Fitting a nanobody to a CASTOR ACT domain

The surface this nanobody covers on its target, a CASTOR ACT domain-containing protein, combines a few strands with neighboring loops. It is largely nonpolar, with acidic side chains mixed in. Every structure and binding effect described here comes from prediction, not measurement.

Target sequence: MARMTLAVHSQLYSIHSFSPDASIAAEIFQQDMFFVGKTKDELSVVVPAELNLDSLEEESNWRCIEVIGPLGFSMTGILASVSGALADADISIFAISTFDTDYILVKRDKLSKAIIALKKKNYQITEY

Starting nanobody: EVQLVESGGGLVQAGGSLRLSCVASGIIRKGARQAWYRQPPGNERDWVATIHRDITIYADSVKGRFTVSRDNAKNTLYLQMNSLEPEDTATYYCWDKRNDIWGQGTLVTVSS

Numbering is sequential along each chain rather than by an antibody scheme. Replacements are always in the nanobody, and each variant is compared with the reference, the best design so far.

What does I55L do? In CDR2, Ile55 rests against target Ile68 and Tyr128. Prediction: affinity is about the same. Leucine keeps these partners, while framework Tyr37 gains packing against target Gly72 and Phe73. The starting design remains the reference.

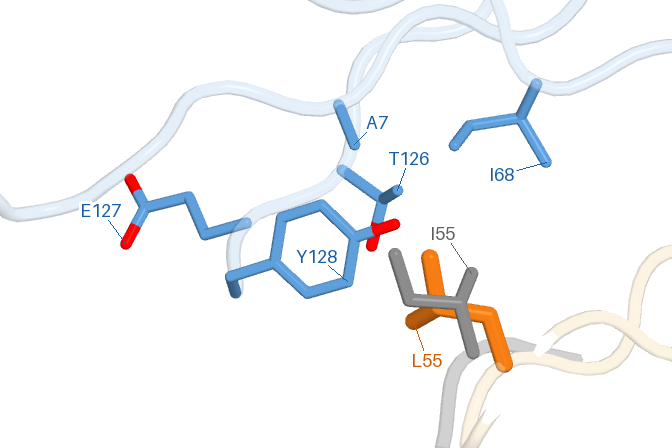
I55L near target Ile68 and Tyr128, with the old side chain gray, the new one orange and target residues blue. In every panel, a dashed line is a polar contact in that particular model; some don't hold up in repeat predictions, and the text doesn't count them.

How does R33W/H52D/I57R/W95E fare? In CDR1, Arg33 forms salt bridges with target Glu66 and Asp100, hydrogen-bonds to the Ile68 backbone and packs against Ile68 and Leu71. His52 hydrogen-bonds to target Glu66, Ile57 covers target Thr5, Ile68 and Gly69, and Trp95 lies on target Leu71 and Gly72. Prediction: binding is much weaker. No reliable pose emerges, plausibly because charges land on nonpolar surface and beside an acid.

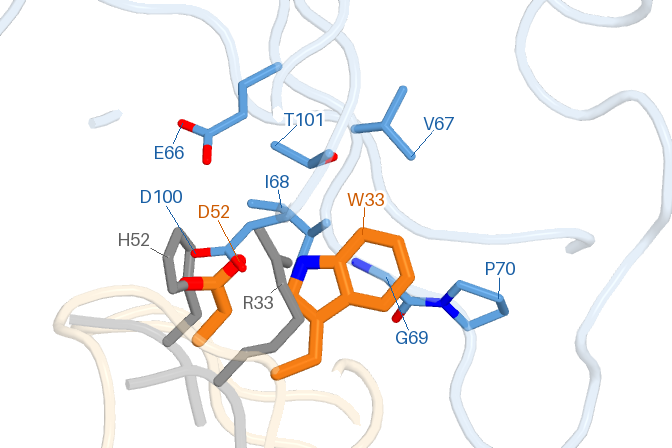
R33W and H52D near target Glu66, Ile68 and Asp100.

What about R33E/D54T/I55V/I57L? This reverses the charge at Arg33 and alters CDR2, where Asp54 grazes target Tyr128 and both isoleucines meet target Ile68. Prediction: the calculation strongly disfavors it. The binding geometry is uncertain, though repulsion between Glu33 and the target's acids could contribute.

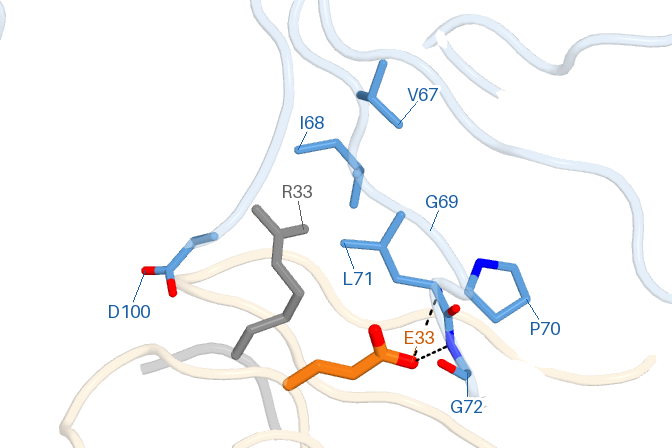
R33E near target Ile68, Leu71 and Asp100.

What happens with R33K alone? Lysine retains the charge that Arg33 presents to target Glu66 and Asp100. Prediction: this is expected to reduce affinity. With no dependable pose, the cause is unclear, but positive charge alone apparently cannot reproduce arginine's fit.

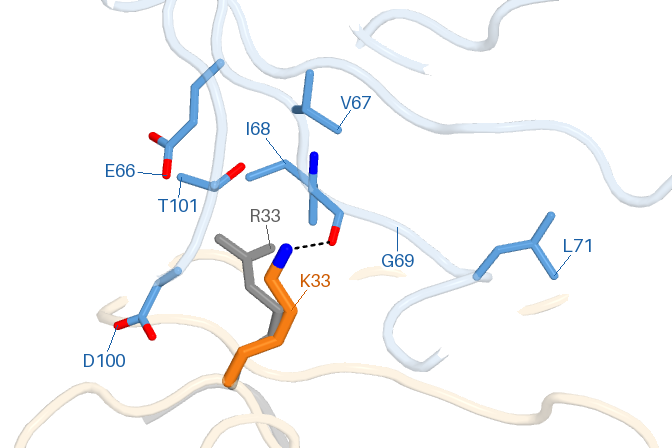
R33K near target Glu66 and Asp100.

How does R33W/I57V compare? Arg33 and Ile57 both contact target Ile68; one becomes aromatic and the other shorter. Prediction: binding is weaker. The complex is not modelled with confidence, so crowding by tryptophan and lost packing by valine remain guesses.

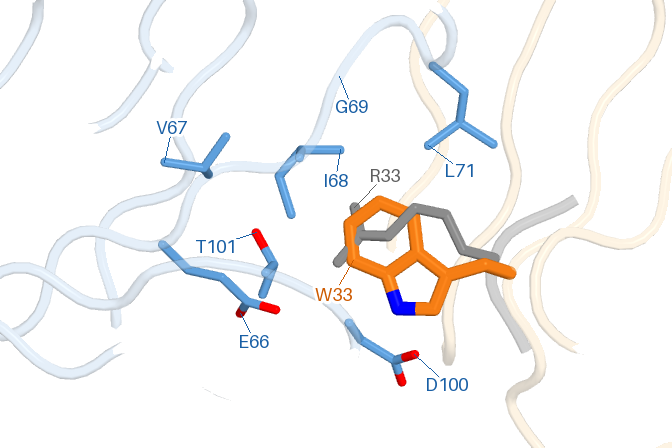
R33W near target Glu66, Ile68 and Leu71.

And R33E/I55L/R98K? Besides the salt-bridging Arg33 and Ile55 on target Ile68, this changes Arg98 in CDR3, which leans on target Phe99. Prediction: a large reduction in affinity is expected. No clear pose forms. Since I55L was neutral alone, suspicion falls on the others, especially a glutamate facing acids.

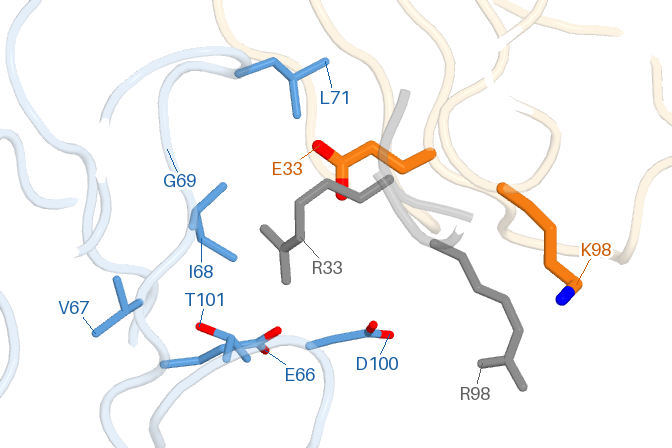
R33E and R98K with target Glu66, Leu71 and Asp100.

Does Q34M matter? Gln34 in CDR1 has no stable contact with the target. Prediction: affinity is essentially unchanged. Methionine makes none either, and although Arg98 gains a salt bridge to target Asp100, the replacement is not kept.

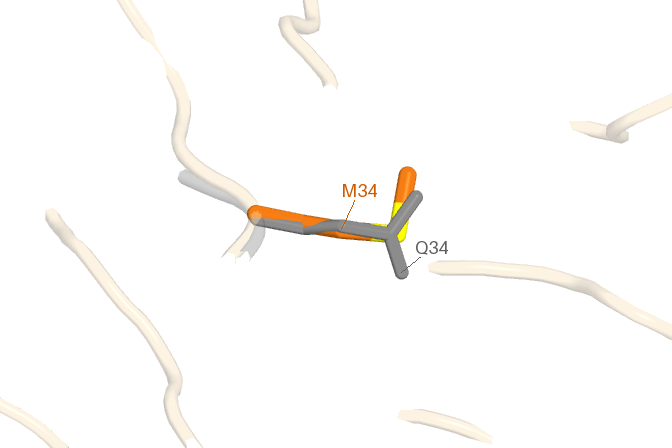
Q34M, with no target residue close enough to draw.

What follows from R33I/H52T/D54N/R98L? Arg33 and His52 engage target Glu66, Asp54 brushes target Tyr128, and Arg98 contacts target Phe99. Prediction: the variant is disfavored. Lacking a trustworthy pose, we can only suspect that too many polar interactions disappear together.

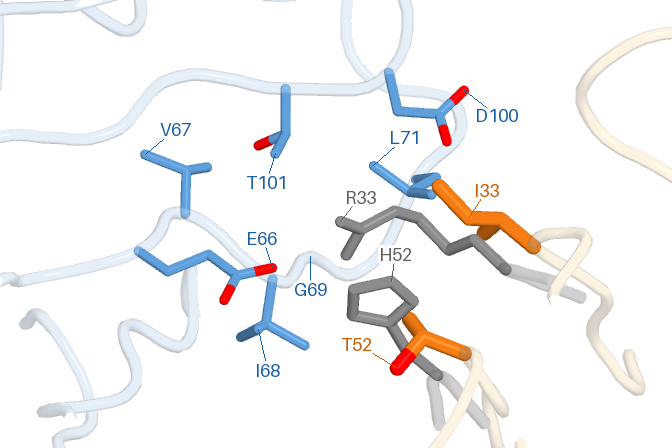
R33I and H52T near target Glu66 and Ile68.

What does D100L change? The nanobody's own Asp100, in CDR3, only skims target Phe73. Prediction: binding stays about level. Leucine finds no steady partner, suggesting a peripheral position.

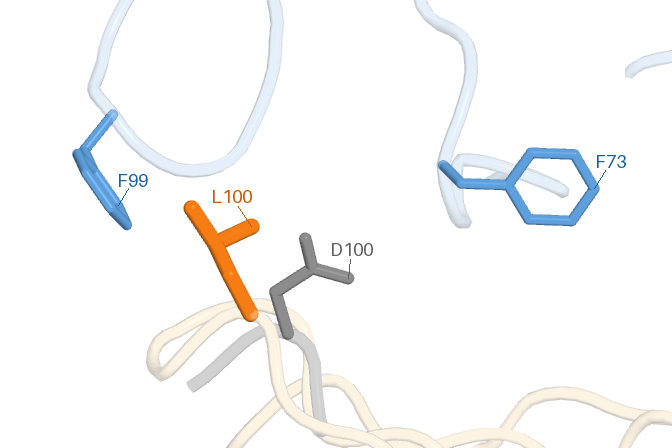
Nanobody D100L near target Phe73 and Phe99.

What is the effect of I57M/K97T? Ile57 sits on target Thr5, Ile68 and Gly69, while Lys97 in CDR3 touches target Leu71 and hydrogen-bonds to the backbone of target Asp100. Prediction: affinity is similar, though the pose differs. Met57 now meets target Ile68 and Tyr128, and Thr97 makes only glancing contact. The rearrangement may offset what is lost.

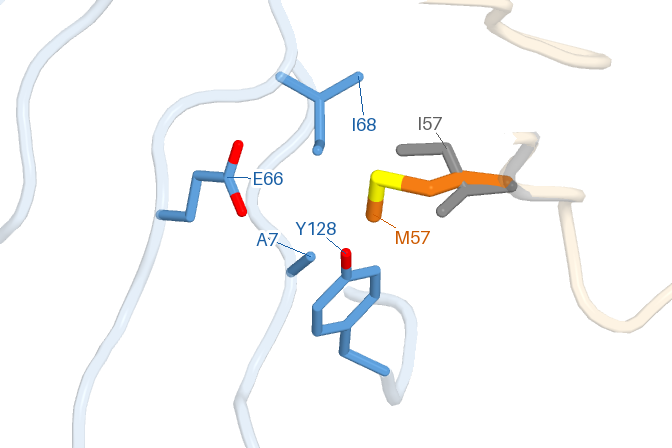
I57M near target Ile68 and Tyr128, with the old nanobody laid onto the new pose.

How does R29F/R53H/I57V/K97N perform? Arg29 grazes target Asp100, and Arg53 forms a salt bridge with target Glu66 and a hydrogen bond with Tyr128. Ile57 and Lys97 pack against target Ile68 and Leu71, respectively. Prediction: binding is weaker. The pose is unresolved, and no single replacement can be blamed.

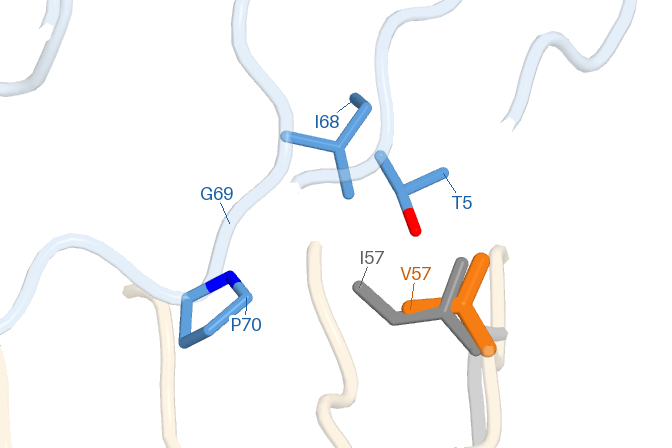
I57V near target Thr5, Ile68 and Gly69.

What about R33M/R53Q/K97R? Arg33 and Arg53 both pair with target Glu66, and Lys97 reaches the backbone of target Asp100. Prediction: this is expected to enhance affinity, and it becomes the reference. Met33 retains packing on target Ile68 and Leu71, Gln53 rests on target Tyr128, and Arg97 hydrogen-bonds to the backbone of target Phe99 and Asp100. Tyr37 and Ile55 also gain packing. The salt bridges from 33 and 53 thus appear dispensable in this combination, perhaps because flexible methionine suits the nonpolar patch, but the credit cannot be divided.

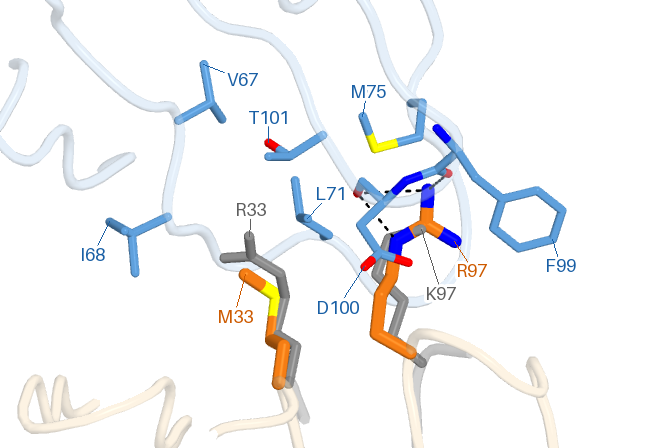
R33M and K97R near target Ile68, Leu71, Phe99 and Asp100.

How does D54E/I55L fare? In the new reference, Asp54 has no steady partner and Ile55 contacts target Ile68, Thr126 and Tyr128. Prediction: the calculation favors the pair, which is carried forward. Leu55 keeps the same partners, Glu54 adds no stable contact, and Ile57 loses target Gly69, so contacts do not explain the gain. I55L alone was neutral earlier, so Glu54 or the changed background may matter.

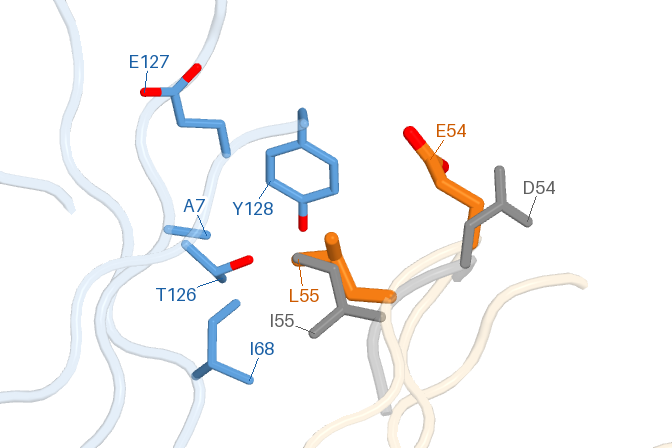
D54E and I55L near target Ile68, Thr126 and Tyr128.

What does E54Y/L55F/I57M/R97H do? Glu54 has no regular contact, Leu55 and Ile57 share target Ile68, and Arg97 packs on target Leu71 and Asp100 while bonding to that region's backbone. Prediction: binding is far weaker. No convincing pose appears; the rings may crowd CDR2, and histidine may lack arginine's reach.

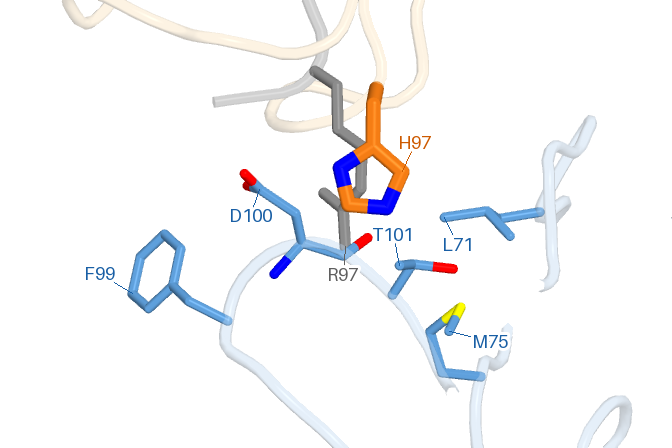
R97H near target Leu71, Phe99 and Asp100.

And R98H by itself? Arg98 lies against target Phe99 and now forms a salt bridge with target Asp100. Prediction: binding is stronger, making this the reference. His98 packs against both and hydrogen-bonds to the aspartate. A compact polar ring probably suits this adjoining aromatic and acidic pair.

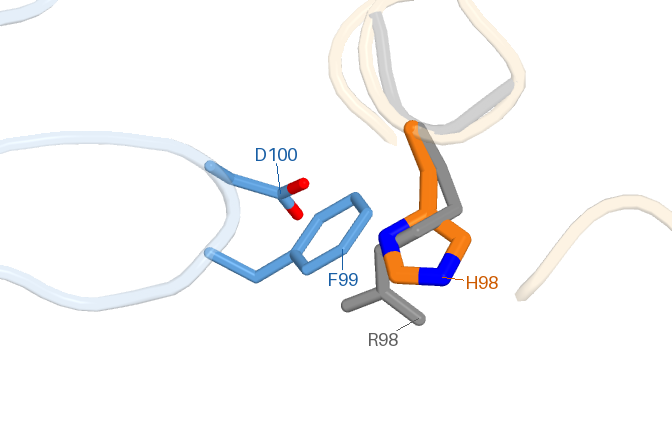
R98H beside target Phe99 and Asp100.

What comes of R29Y/A32T/Q34R/N99Y? Arg29, Ala32 and Gln34 in CDR1 and Asn99 in CDR3 all lack steady target contacts. Prediction: the set is favored and joins the reference. The new side chains also lack them, but Arg97 gains packing on target Met75. An indirect effect on loop shape is possible, with no replacement singled out.

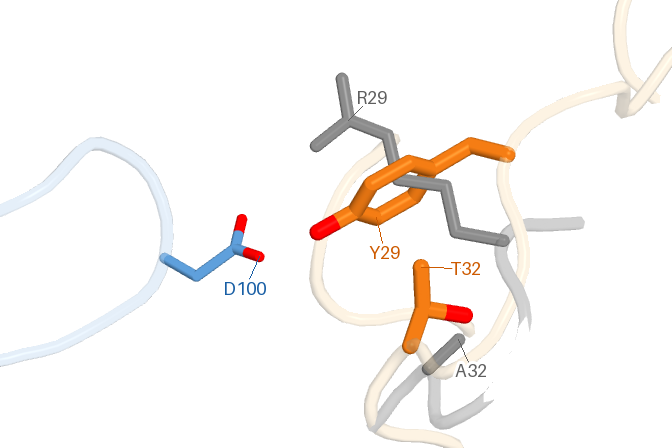
R29Y and A32T, with target Asp100.

How does Y29L/I57T compare? Tyr29 has no lasting contact, whereas Ile57 covers target Thr5 and Ile68. Prediction: affinity is expected to fall sharply. Thr57 retains only target Thr5, Leu29 has no steady partner, and Arg97 loses target Met75. Uncovering target Ile68 with a smaller, polar residue is a likely cost, though Y29L may contribute.

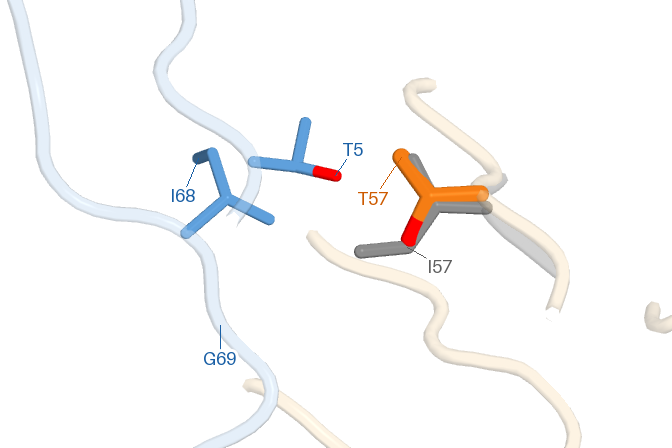
I57T near target Thr5 and Ile68.

What happens with W95Y? Trp95 in CDR3 spans target Leu71 and Gly72. Prediction: the calculation disfavors it. Tyrosine keeps the glycine contact but loses the leucine, suggesting that this spot needs the broader indole ring.

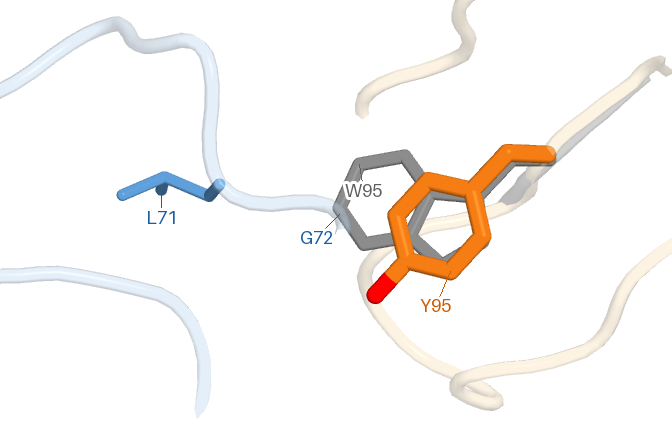
W95Y beside target Leu71 and Gly72.

What is the effect of R97K? Arg97 packs against target Leu71, Met75 and Asp100 and hydrogen-bonds to that aspartate's backbone. Prediction: the reversion is expected to reduce affinity. Lysine preserves the hydrogen bond but loses target Met75, so arginine's longer, flatter side chain probably provides useful packing.

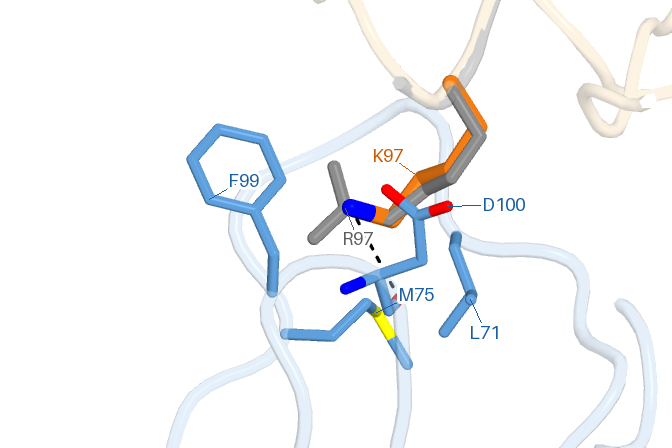
R97K near target Leu71, Met75 and Asp100.

The best design overall carries R29Y/A32T/R33M/Q34R/R53Q/D54E/I55L/K97R/R98H/N99Y. Its interface is confidently modelled, and its predicted binding is far stronger than the starting design's.

Final nanobody: EVQLVESGGGLVQAGGSLRLSCVASGIIYKGTMRAWYRQPPGNERDWVATIHQELTIYADSVKGRFTVSRDNAKNTLYLQMNSLEPEDTATYYCWDRHYDIWGQGTLVTVSS

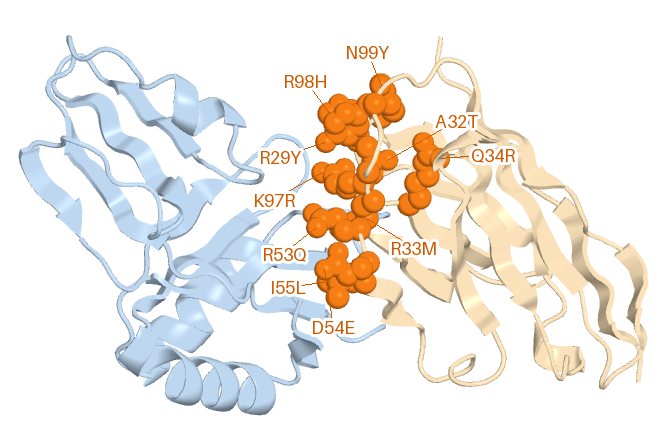
The final complex, with the target pale blue, the nanobody pale orange and side chains that differ from the start as orange spheres.

For this target, the predictions favor nonpolar coverage of Ile68 and Leu71, supplied by nanobody Met33, Leu55, Ile57 and Trp95. Framework Tyr37, Arg45, Trp47 and Trp102 extend that coverage over target Pro70, Gly72 and Phe73, although none was varied. Around the core, nanobody His52 hydrogen-bonds to target Glu66 and Tyr128, and Gln53 and Glu54 rest against that tyrosine. In CDR3, single replacements support a broad tryptophan at 95, a far-reaching arginine at 97 and a polar histidine ring at 98.

The calculations argue against lysine at 33 or 97 and tyrosine at 95. Glutamate or tryptophan at 33 and small or charged residues at 57 also look unpromising, though they appear only in combinations. Despite its acidic residues, this surface is predicted to reward close packing and well-placed hydrogen bonds more than positive charge alone.